# Tuning a minibinder against a galactitol transporter subunit

The target was subunit IIB of a PTS galactitol transporter from the Terrabacteria group, with this sequence: MKTIIVACGGGIATSATTATKINGRLDDMGLSGKAKAEAVDIKSLDMFMNTADLYVSVTPMARGQQEYPIPTVSGIPFLTGIGADQAMQQIVELLKLK

The starting design was an 87-residue minibinder: DKQMMADAAERAVNQLKKFIDQGEPAEEATDLFVAMQKNLIDTAGGEYKDELNDIVDDMADKMRGTPKAKFHDLLDEYIDKVKDALN

Backbone model:
Amino acid sequence: MKTIIVACGGGIATSATTATKINGRLDDMGLSGKAKAEAVDIKSLDMFMNTADLYVSVTPMARGQQEYPIPTVSGIPFLTGIGADQAMQQIVELLKLK
Amino acid sequence: DKQMMADAAERAVNQLKKFIDQGEPAEEATDLFVAMQKNLIDTAGGEYKDELNDIVDDMADKMRGTPKAKFHDLLDEYIDKVKDALN
Repeated sequence: MKTIIVACGGGIATSATTATKINGRLDDMGLSGKAKAEAVDIKSLDMFMNTADLYVSVTPMARGQQEYPIPTVSGIPFLTGIGADQAMQQIVELLKLK
Repeated sequence: DKQMMADAAERAVNQLKKFIDQGEPAEEATDLFVAMQKNLIDTAGGEYKDELNDIVDDMADKMRGTPKAKFHDLLDEYIDKVKDALN
């Protein structure tokens, strides 16, 4: 089971919305048994870096904080609907779900 | 097409208004506004990309100087400017 963590610099509602959209797409693709997205508080992000397989960043982070030990994908396309298919395909490839 | 771009920009603004109502802080809401609108514009803006990005930057500057209570009005003004630019 691959773990996708989703975080936003502000309120949890933004990252929760994004995680819901990602999990819905995983389910539609028959991949819900292979990966799961979970919204986390940005202040707790470092605690999850040892256990998470991919990070979805939903809003601009603090400047200069862009280096994580796991792959990072922008979550903005899932909120706007523009480029969401490509972003989801990138997640599938990075996690080797197919 | 220009109508699809305008509709997408408005949908993103409406989603942001919901996040603001749910407590998104002012500086994070401004950053999210920029990130969402630039994602739309850079992907689907076509020949209007530069003009629309300028509109985003100008509105972000206004938001940074304005209380969050006024953000709904500023976002409505932004959408009017986008629609005007696409006509």

The site on the target ran from a glycine-rich loop (Gly9 to Gly11) and the adjoining helix (Ala13, Thr14, Thr17) to a largely hydrophobic patch formed by Ile76, Leu79, Thr80 and Ile82. A loop carrying Pro60 lay alongside. The binder met this surface with its first two helices and the loop between them.

All structures and outcomes here were computed, not measured, with each effect judged from how a structure prediction model rated one interface against another. Every trial mutated the incumbent, meaning the best design up to that point, and mutations were carried forward only if they outperformed it.

## The second helix and the loop before it

Trial 1 made Ala35Arg + Leu40Tyr in the binder's second helix, where Ala35 had rested on target Ile76 and Leu40 on target Thr80 and Ile82. Predicted binding was reduced. Neither new side chain could be placed reliably, so no contacts explained the loss. Both were bulkier and may have crowded the interface, but their effects could not be separated.

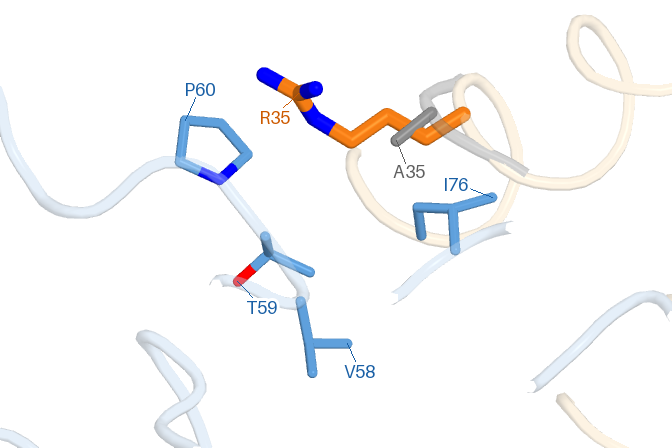
Ala35Arg, with the old side chain in gray, the new one in orange, and target Val58, Thr59, Pro60 and Ile76 in blue. Dashes in these pictures mark polar contacts in a single prediction; some don't hold up in repeat predictions, and the text doesn't count them.

Trial 2, Glu24Leu, changed a binder loop residue that lay against target Gly10 and hydrogen-bonded to the backbone of target Gly11. The modelled interaction stayed about the same. Leucine still touched Gly10 but could not form the bond, and binder Glu28 lost contact with target Gly9. An exposed hydrogen bond competes with water, which may be why losing this one cost so little.

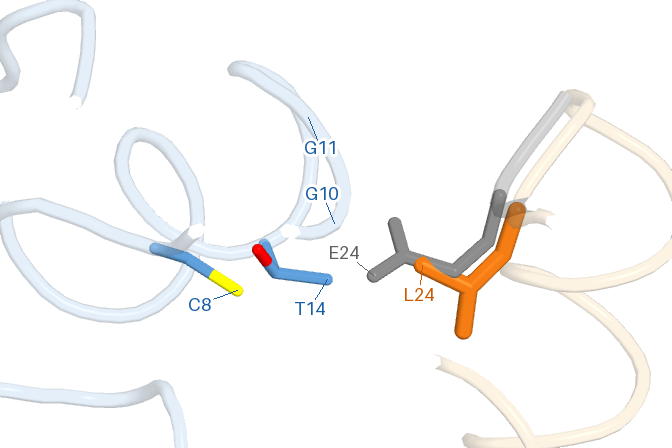
Glu24Leu beside target Cys8, Gly10, Gly11 and Thr14.

In trial 3, Asp31Leu replaced a second-helix aspartate that leaned on target Pro60. Predicted binding was essentially unchanged. The leucine found no consistent partner on the target, suggesting that hydrophobicity alone was not enough here.

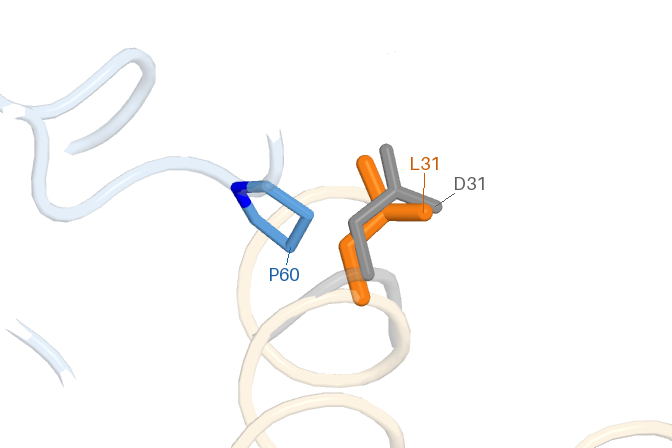
Asp31Leu shown with target Pro60.

Trial 4 tried Asp31Trp at the same spot beside target Pro60. This variant outperformed the incumbent in silico and replaced it. The tryptophan spread across target Val58, Thr59, Pro60 and Ile76. Elsewhere, binder Leu32 gained contact with target Thr14, while binder Glu28 left target Gly10. Aromatic rings stack well on proline, and the broad indole probably covered a surface that aspartate and leucine were too small to span.

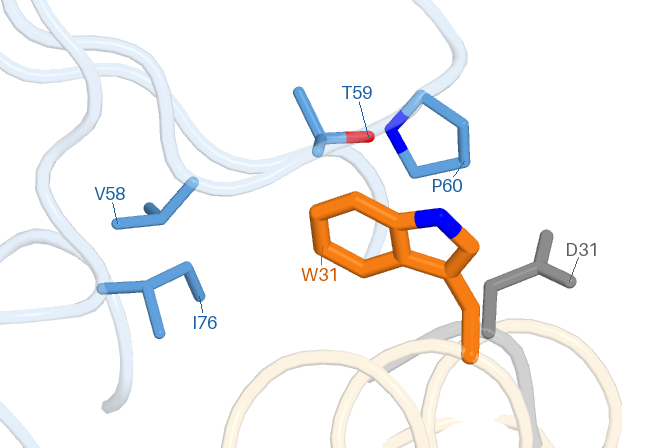
Asp31Trp with target Val58, Thr59, Pro60 and Ile76.

Trial 5 was Asn39His. The binder's asparagine had touched target Ile76 and Thr80, hydrogen-bonding to Thr80 and to the backbone of target Ile82. Predicted binding held roughly level. Histidine lay against target Ile76, Pro77 and Thr80 without those bonds, and binder Glu24 lost its bond to target Gly11. The ring's packing may have made up for the missing polar contacts.

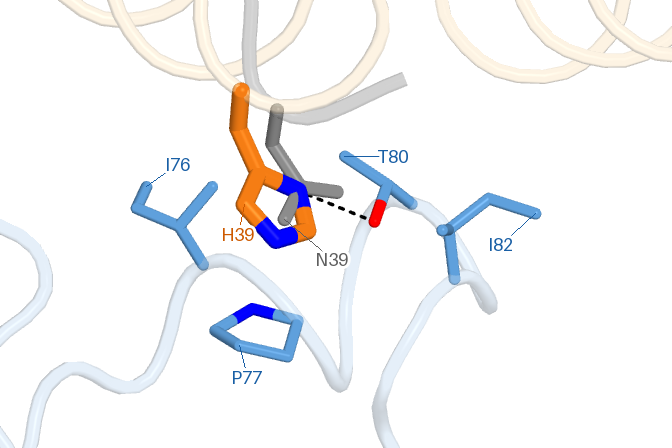
Asn39His near target Ile76, Pro77, Thr80 and Ile82.

Trial 6, Ala35Phe, enlarged the small binder residue facing target Ile76. The modelled interaction got weaker. Phenylalanine reached target Pro60 and Ile76, but binder Trp31, one helical turn away, lost its hold on target Val58, Thr59 and Ile76. The two aromatic side chains apparently competed for the same space, so a local gain came at a neighbor's expense.

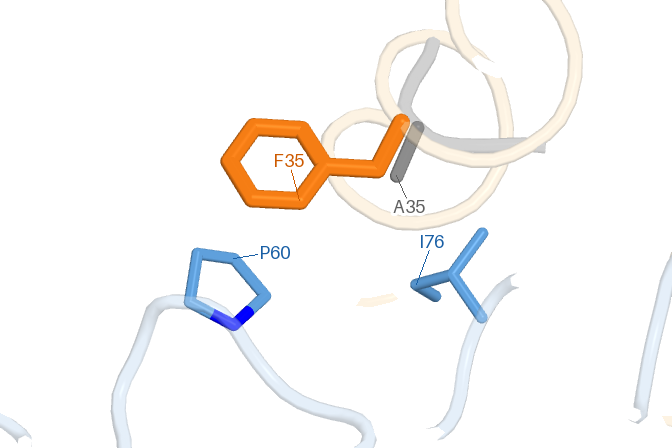
Ala35Phe with target Pro60 and Ile76.

In trial 7, Glu28His altered a second-helix residue that by then touched target Gly9 and Met61. The variant performed about as well as the incumbent in silico. Histidine contacted target Gly9, Gly10 and Pro60 and hydrogen-bonded to the backbone of target Val58. The contacts did not explain why this brought no gain, and Glu28 stayed.

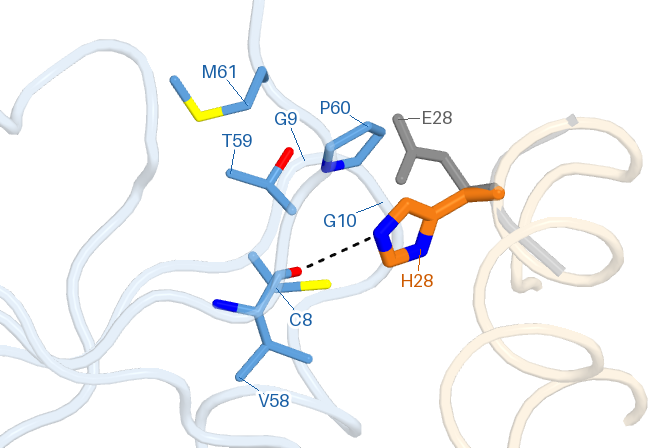
Glu28His among target Cys8 to Gly10 and Val58 to Met61.

## Around target Leu79, Thr80 and Ile82

Trial 8 made Leu40Ile, swapping the binder leucine on target Thr80 and Ile82 for its isomer. Predicted binding improved, and the mutation was carried forward. Isoleucine touched only Thr80, so the contacts offered no clear reason. Its branch near the backbone may simply have fitted the local shape better.

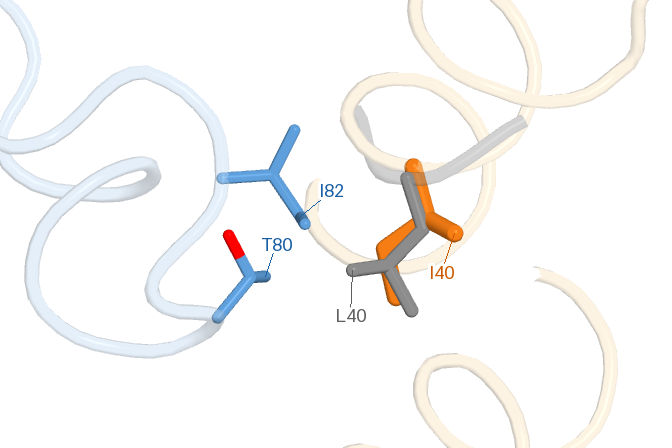
Leu40Ile beside target Thr80 and Ile82.

Trial 9, Ile40Lys, put a charge where that isoleucine met target Thr80. The modelled interaction became much weaker. Lysine lay against target Ile82 instead, and binder Met36 lost contact with target Leu79. A charged, flexible chain probably suited this mostly nonpolar patch far less than leucine or isoleucine did.

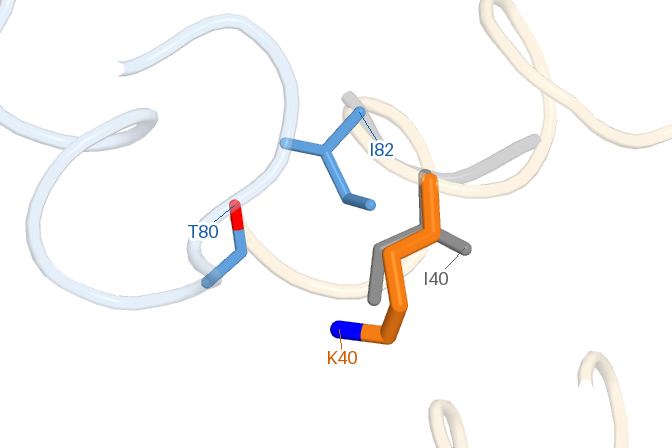
Ile40Lys with target Thr80 and Ile82.

Trial 10 combined Gln15Leu + Ala44Leu. Gln15, in the binder's first helix, had only grazed target Thr17, and Ala44, in the second, had no lasting contact with the target. The pair outperformed the incumbent in silico, and both were kept. Leu15 settled on target Leu79 and Leu44 on target Ile82. Each plausibly buried more hydrophobic surface, though neither was tested alone against the previous incumbent.

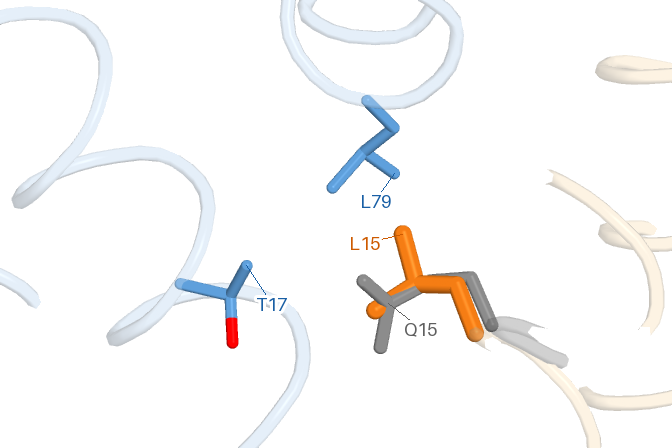
Gln15Leu shown with target Thr17 and Leu79.

In trial 11, Met36Tyr replaced the binder methionine nestled against target Ile76, Leu79 and Thr80. Predicted binding was sharply reduced. Tyrosine touched the same residues, while binder Glu24 lost its bond to the backbone of target Gly11. That bond had been lost harmlessly before, so a likelier cause was that a rigid ring with a polar tip fitted less well than pliable methionine.

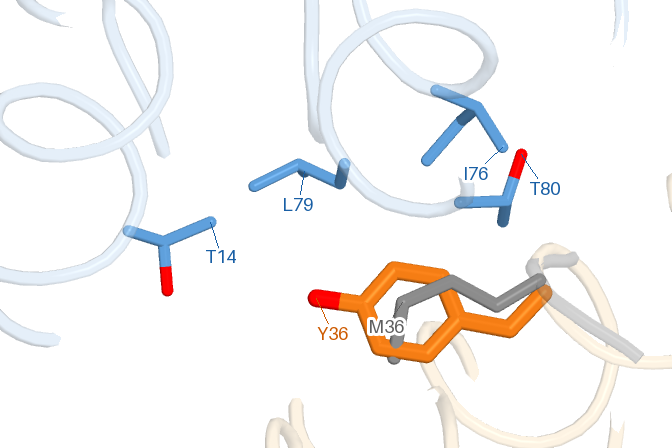
Met36Tyr among target Thr14, Ile76, Leu79 and Thr80.

## The face of the first helix

Trial 12, Leu15Met, varied the binder residue resting on target Leu79. The modelled interaction was about as strong as before, so leucine remained. Methionine kept the same contact, suggesting that either medium-sized hydrophobic chain could serve.

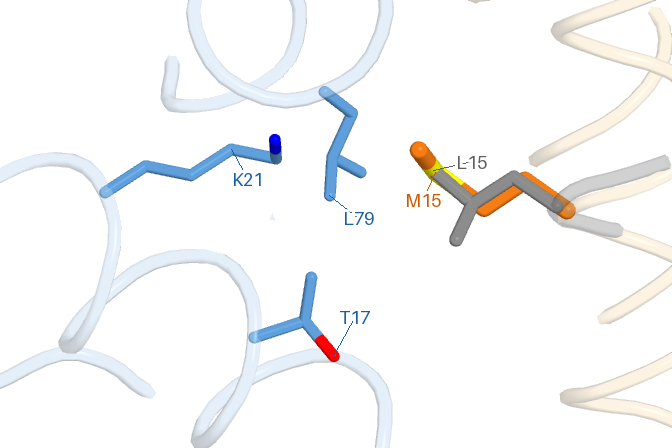
Leu15Met near target Thr17, Lys21 and Leu79.

Trial 13 tested Leu15Pro at that same contact with target Leu79. The variant underperformed in silico. Proline only brushed Leu79. It has less reach than leucine or methionine and lacks the backbone NH used in helical hydrogen bonds, so both poorer packing and a strained helix may have contributed.

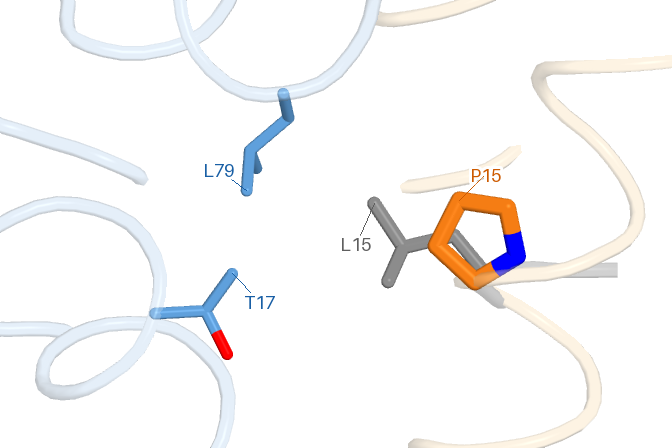
Leu15Pro with target Thr17 and Leu79.

Trial 14 was Phe19Ser. The binder's phenylalanine had bridged target Ala13, Thr14 and Thr17 on one helix and target Leu79 on another. Predicted binding fell steeply. Serine made only glancing contact with target Gly11, Ala13 and Thr14. Binder Gln22 gained a hydrogen bond to the backbone of target Ala13, but in the binder's loop Glu24 lost a bond to target Thr14 and Pro25 came off target Gly10. Removing the ring probably left a gap and loosened the nearby loop.

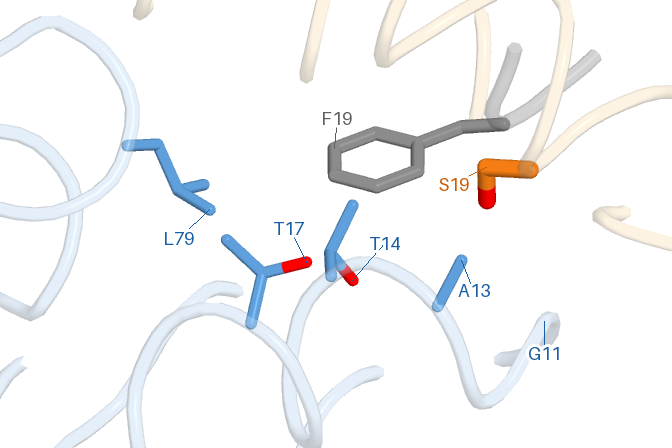
Phe19Ser with target Gly11, Ala13, Thr14, Thr17 and Leu79.

## Across both helices, the loop and the N-terminus

Trial 15 paired Phe19Leu + Asn39Ile. Binder Phe19 had covered target Ala13, Thr14, Thr17 and Leu79, while binder Asn39 had touched target Ile76 and hydrogen-bonded to target Thr80 and Ile82. The modelled interaction got far weaker. Leucine retained only Ala13 and Thr14, and isoleucine met target Ile76, Pro77 and Ile82 without hydrogen bonds. Binder Glu24 also lost its bond to target Gly11, and binder Met36 slipped off target Ile76. Reduced reach at position 19 would fit the serine result, but either mutation could have contributed.

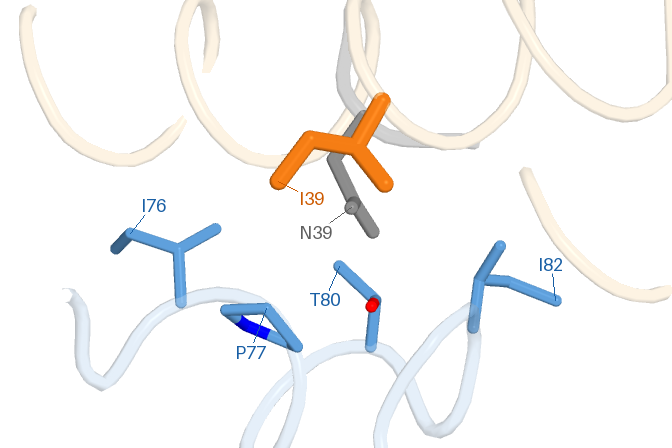
Asn39Ile beside target Ile76, Pro77, Thr80 and Ile82.

In trial 16, Thr43Asn changed a second-helix residue lying against target Ile82. Predicted binding was effectively unchanged, and threonine stayed. Asparagine made the same contact, which hinted that this position was not especially sensitive to shape.

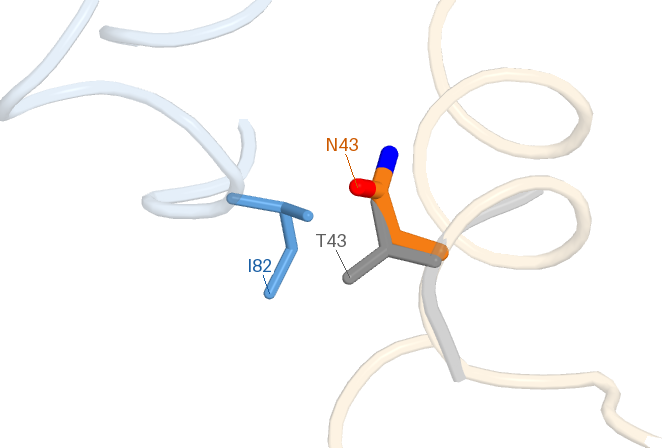
Thr43Asn shown with target Ile82.

Trial 17, Asp1Ser, mutated the binder's N-terminal residue, which had no stable contact with the target. The variant outperformed the incumbent in silico and took its place. Serine made no stable contact either, so the interface contacts left this gain unexplained.

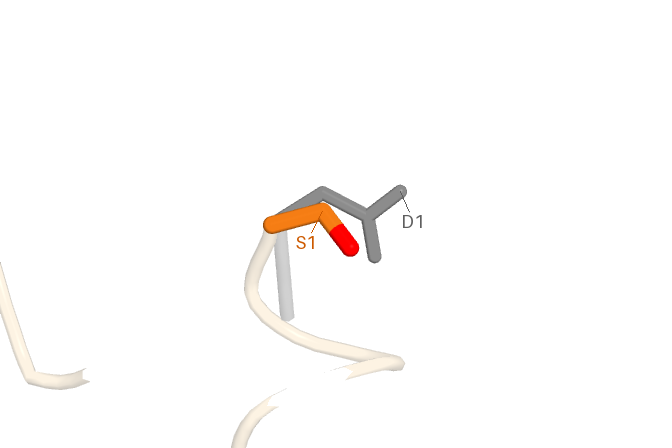
Asp1Ser, with no target residue near enough to be drawn.

Trial 18 made Glu24Ile + Asn39Thr. Binder Glu24 had hydrogen-bonded to target Thr14 and the backbone of target Gly11. Binder Asn39 had sat against target Ile76, Thr80 and Ile82, bonding to Thr80 and the Ile82 backbone. Predicted binding was greatly reduced. Isoleucine merely skimmed target Gly10 and Thr14, and threonine touched only Ile82. Binder Met36 lost target Ile76, although binder Glu28 gained a bond to the backbone of target Gly10. Each position had earlier tolerated a substitute that preserved packing, so losing packing and bonds together may have been the problem. The two mutations' shares could not be told apart.

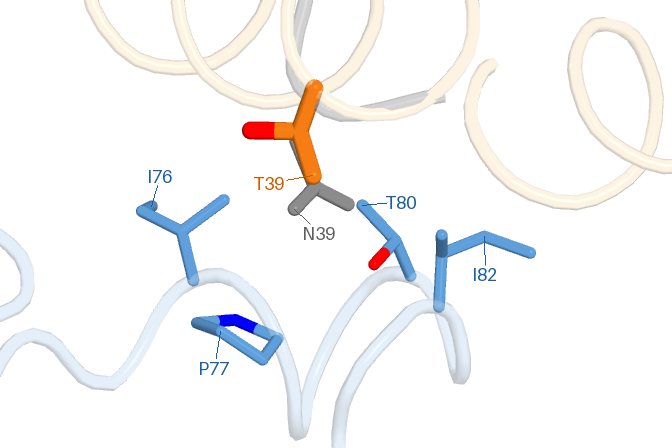
Asn39Thr near target Ile76, Pro77, Thr80 and Ile82.

Trial 19, Phe19Tyr, added a hydroxyl to the binder ring lying on target Ala13, Thr14, Thr17 and Leu79. The variant underperformed by a wide margin in silico. Tyrosine kept only Ala13 and Thr14. Binder Gln22 came away from target Ala13, and target Thr14 lost both its bond to binder Glu24 and its contact with binder Leu32. The site probably had no room or bonding partner for the hydroxyl, which would have shifted the ring and disturbed its neighbors.

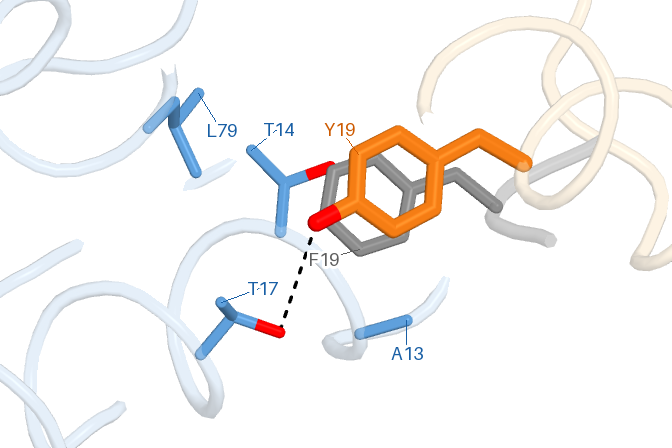
Phe19Tyr with target Ala13, Thr14, Thr17 and Leu79.

## The whole interface

The best design overall came from trial 17 and carried Asp1Ser + Gln15Leu + Asp31Trp + Leu40Ile + Ala44Leu. Its predicted binding was greatly improved over the start, and its interface was modelled with confidence.

Its sequence was: SKQMMADAAERAVNLLKKFIDQGEPAEEATWLFVAMQKNIIDTLGGEYKDELNDIVDDMADKMRGTPKAKFHDLLDEYIDKVKDALN

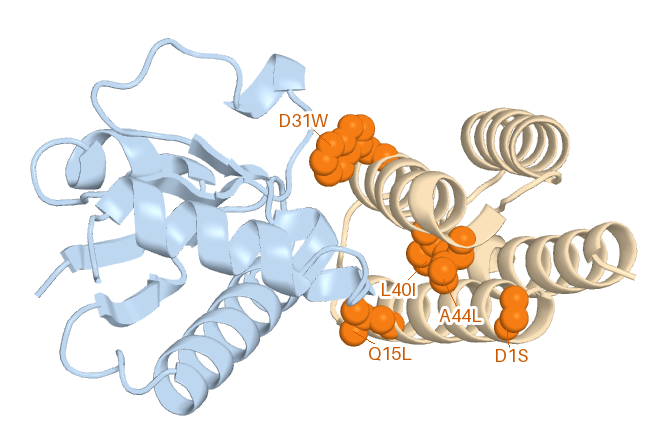
The final complex, with the target in pale blue, the binder in pale orange, and side chains that differ from the start as orange spheres.

The predictions favored a closely fitted hydrophobic face built on three binder residues. Phenylalanine at 19 bridged target Ala13, Thr14, Thr17 and Leu79. Tryptophan at 31 covered the target's Pro60 loop and Ile76, and flexible methionine at 36 fitted against target Ile76, Leu79 and Thr80. Around them, the preferred binder residues were a small alanine at 35, isoleucine at 40, and leucine or methionine at 15. Leucine at 44 reached target Ile82, though it was only tested as part of a pair.

The binder's polar positions 24, 28, 39 and 43 each accepted a single substitution with little predicted effect, but both double mutants that put a beta-branched residue at 39 fared much worse. The predictions also argued against shrinking Phe19 or giving it a hydroxyl, placing aromatic bulk at 35 or 36, putting lysine at 40, and introducing proline at 15. Overall, they favored side chains that covered the target's nonpolar surface without displacing their neighbors.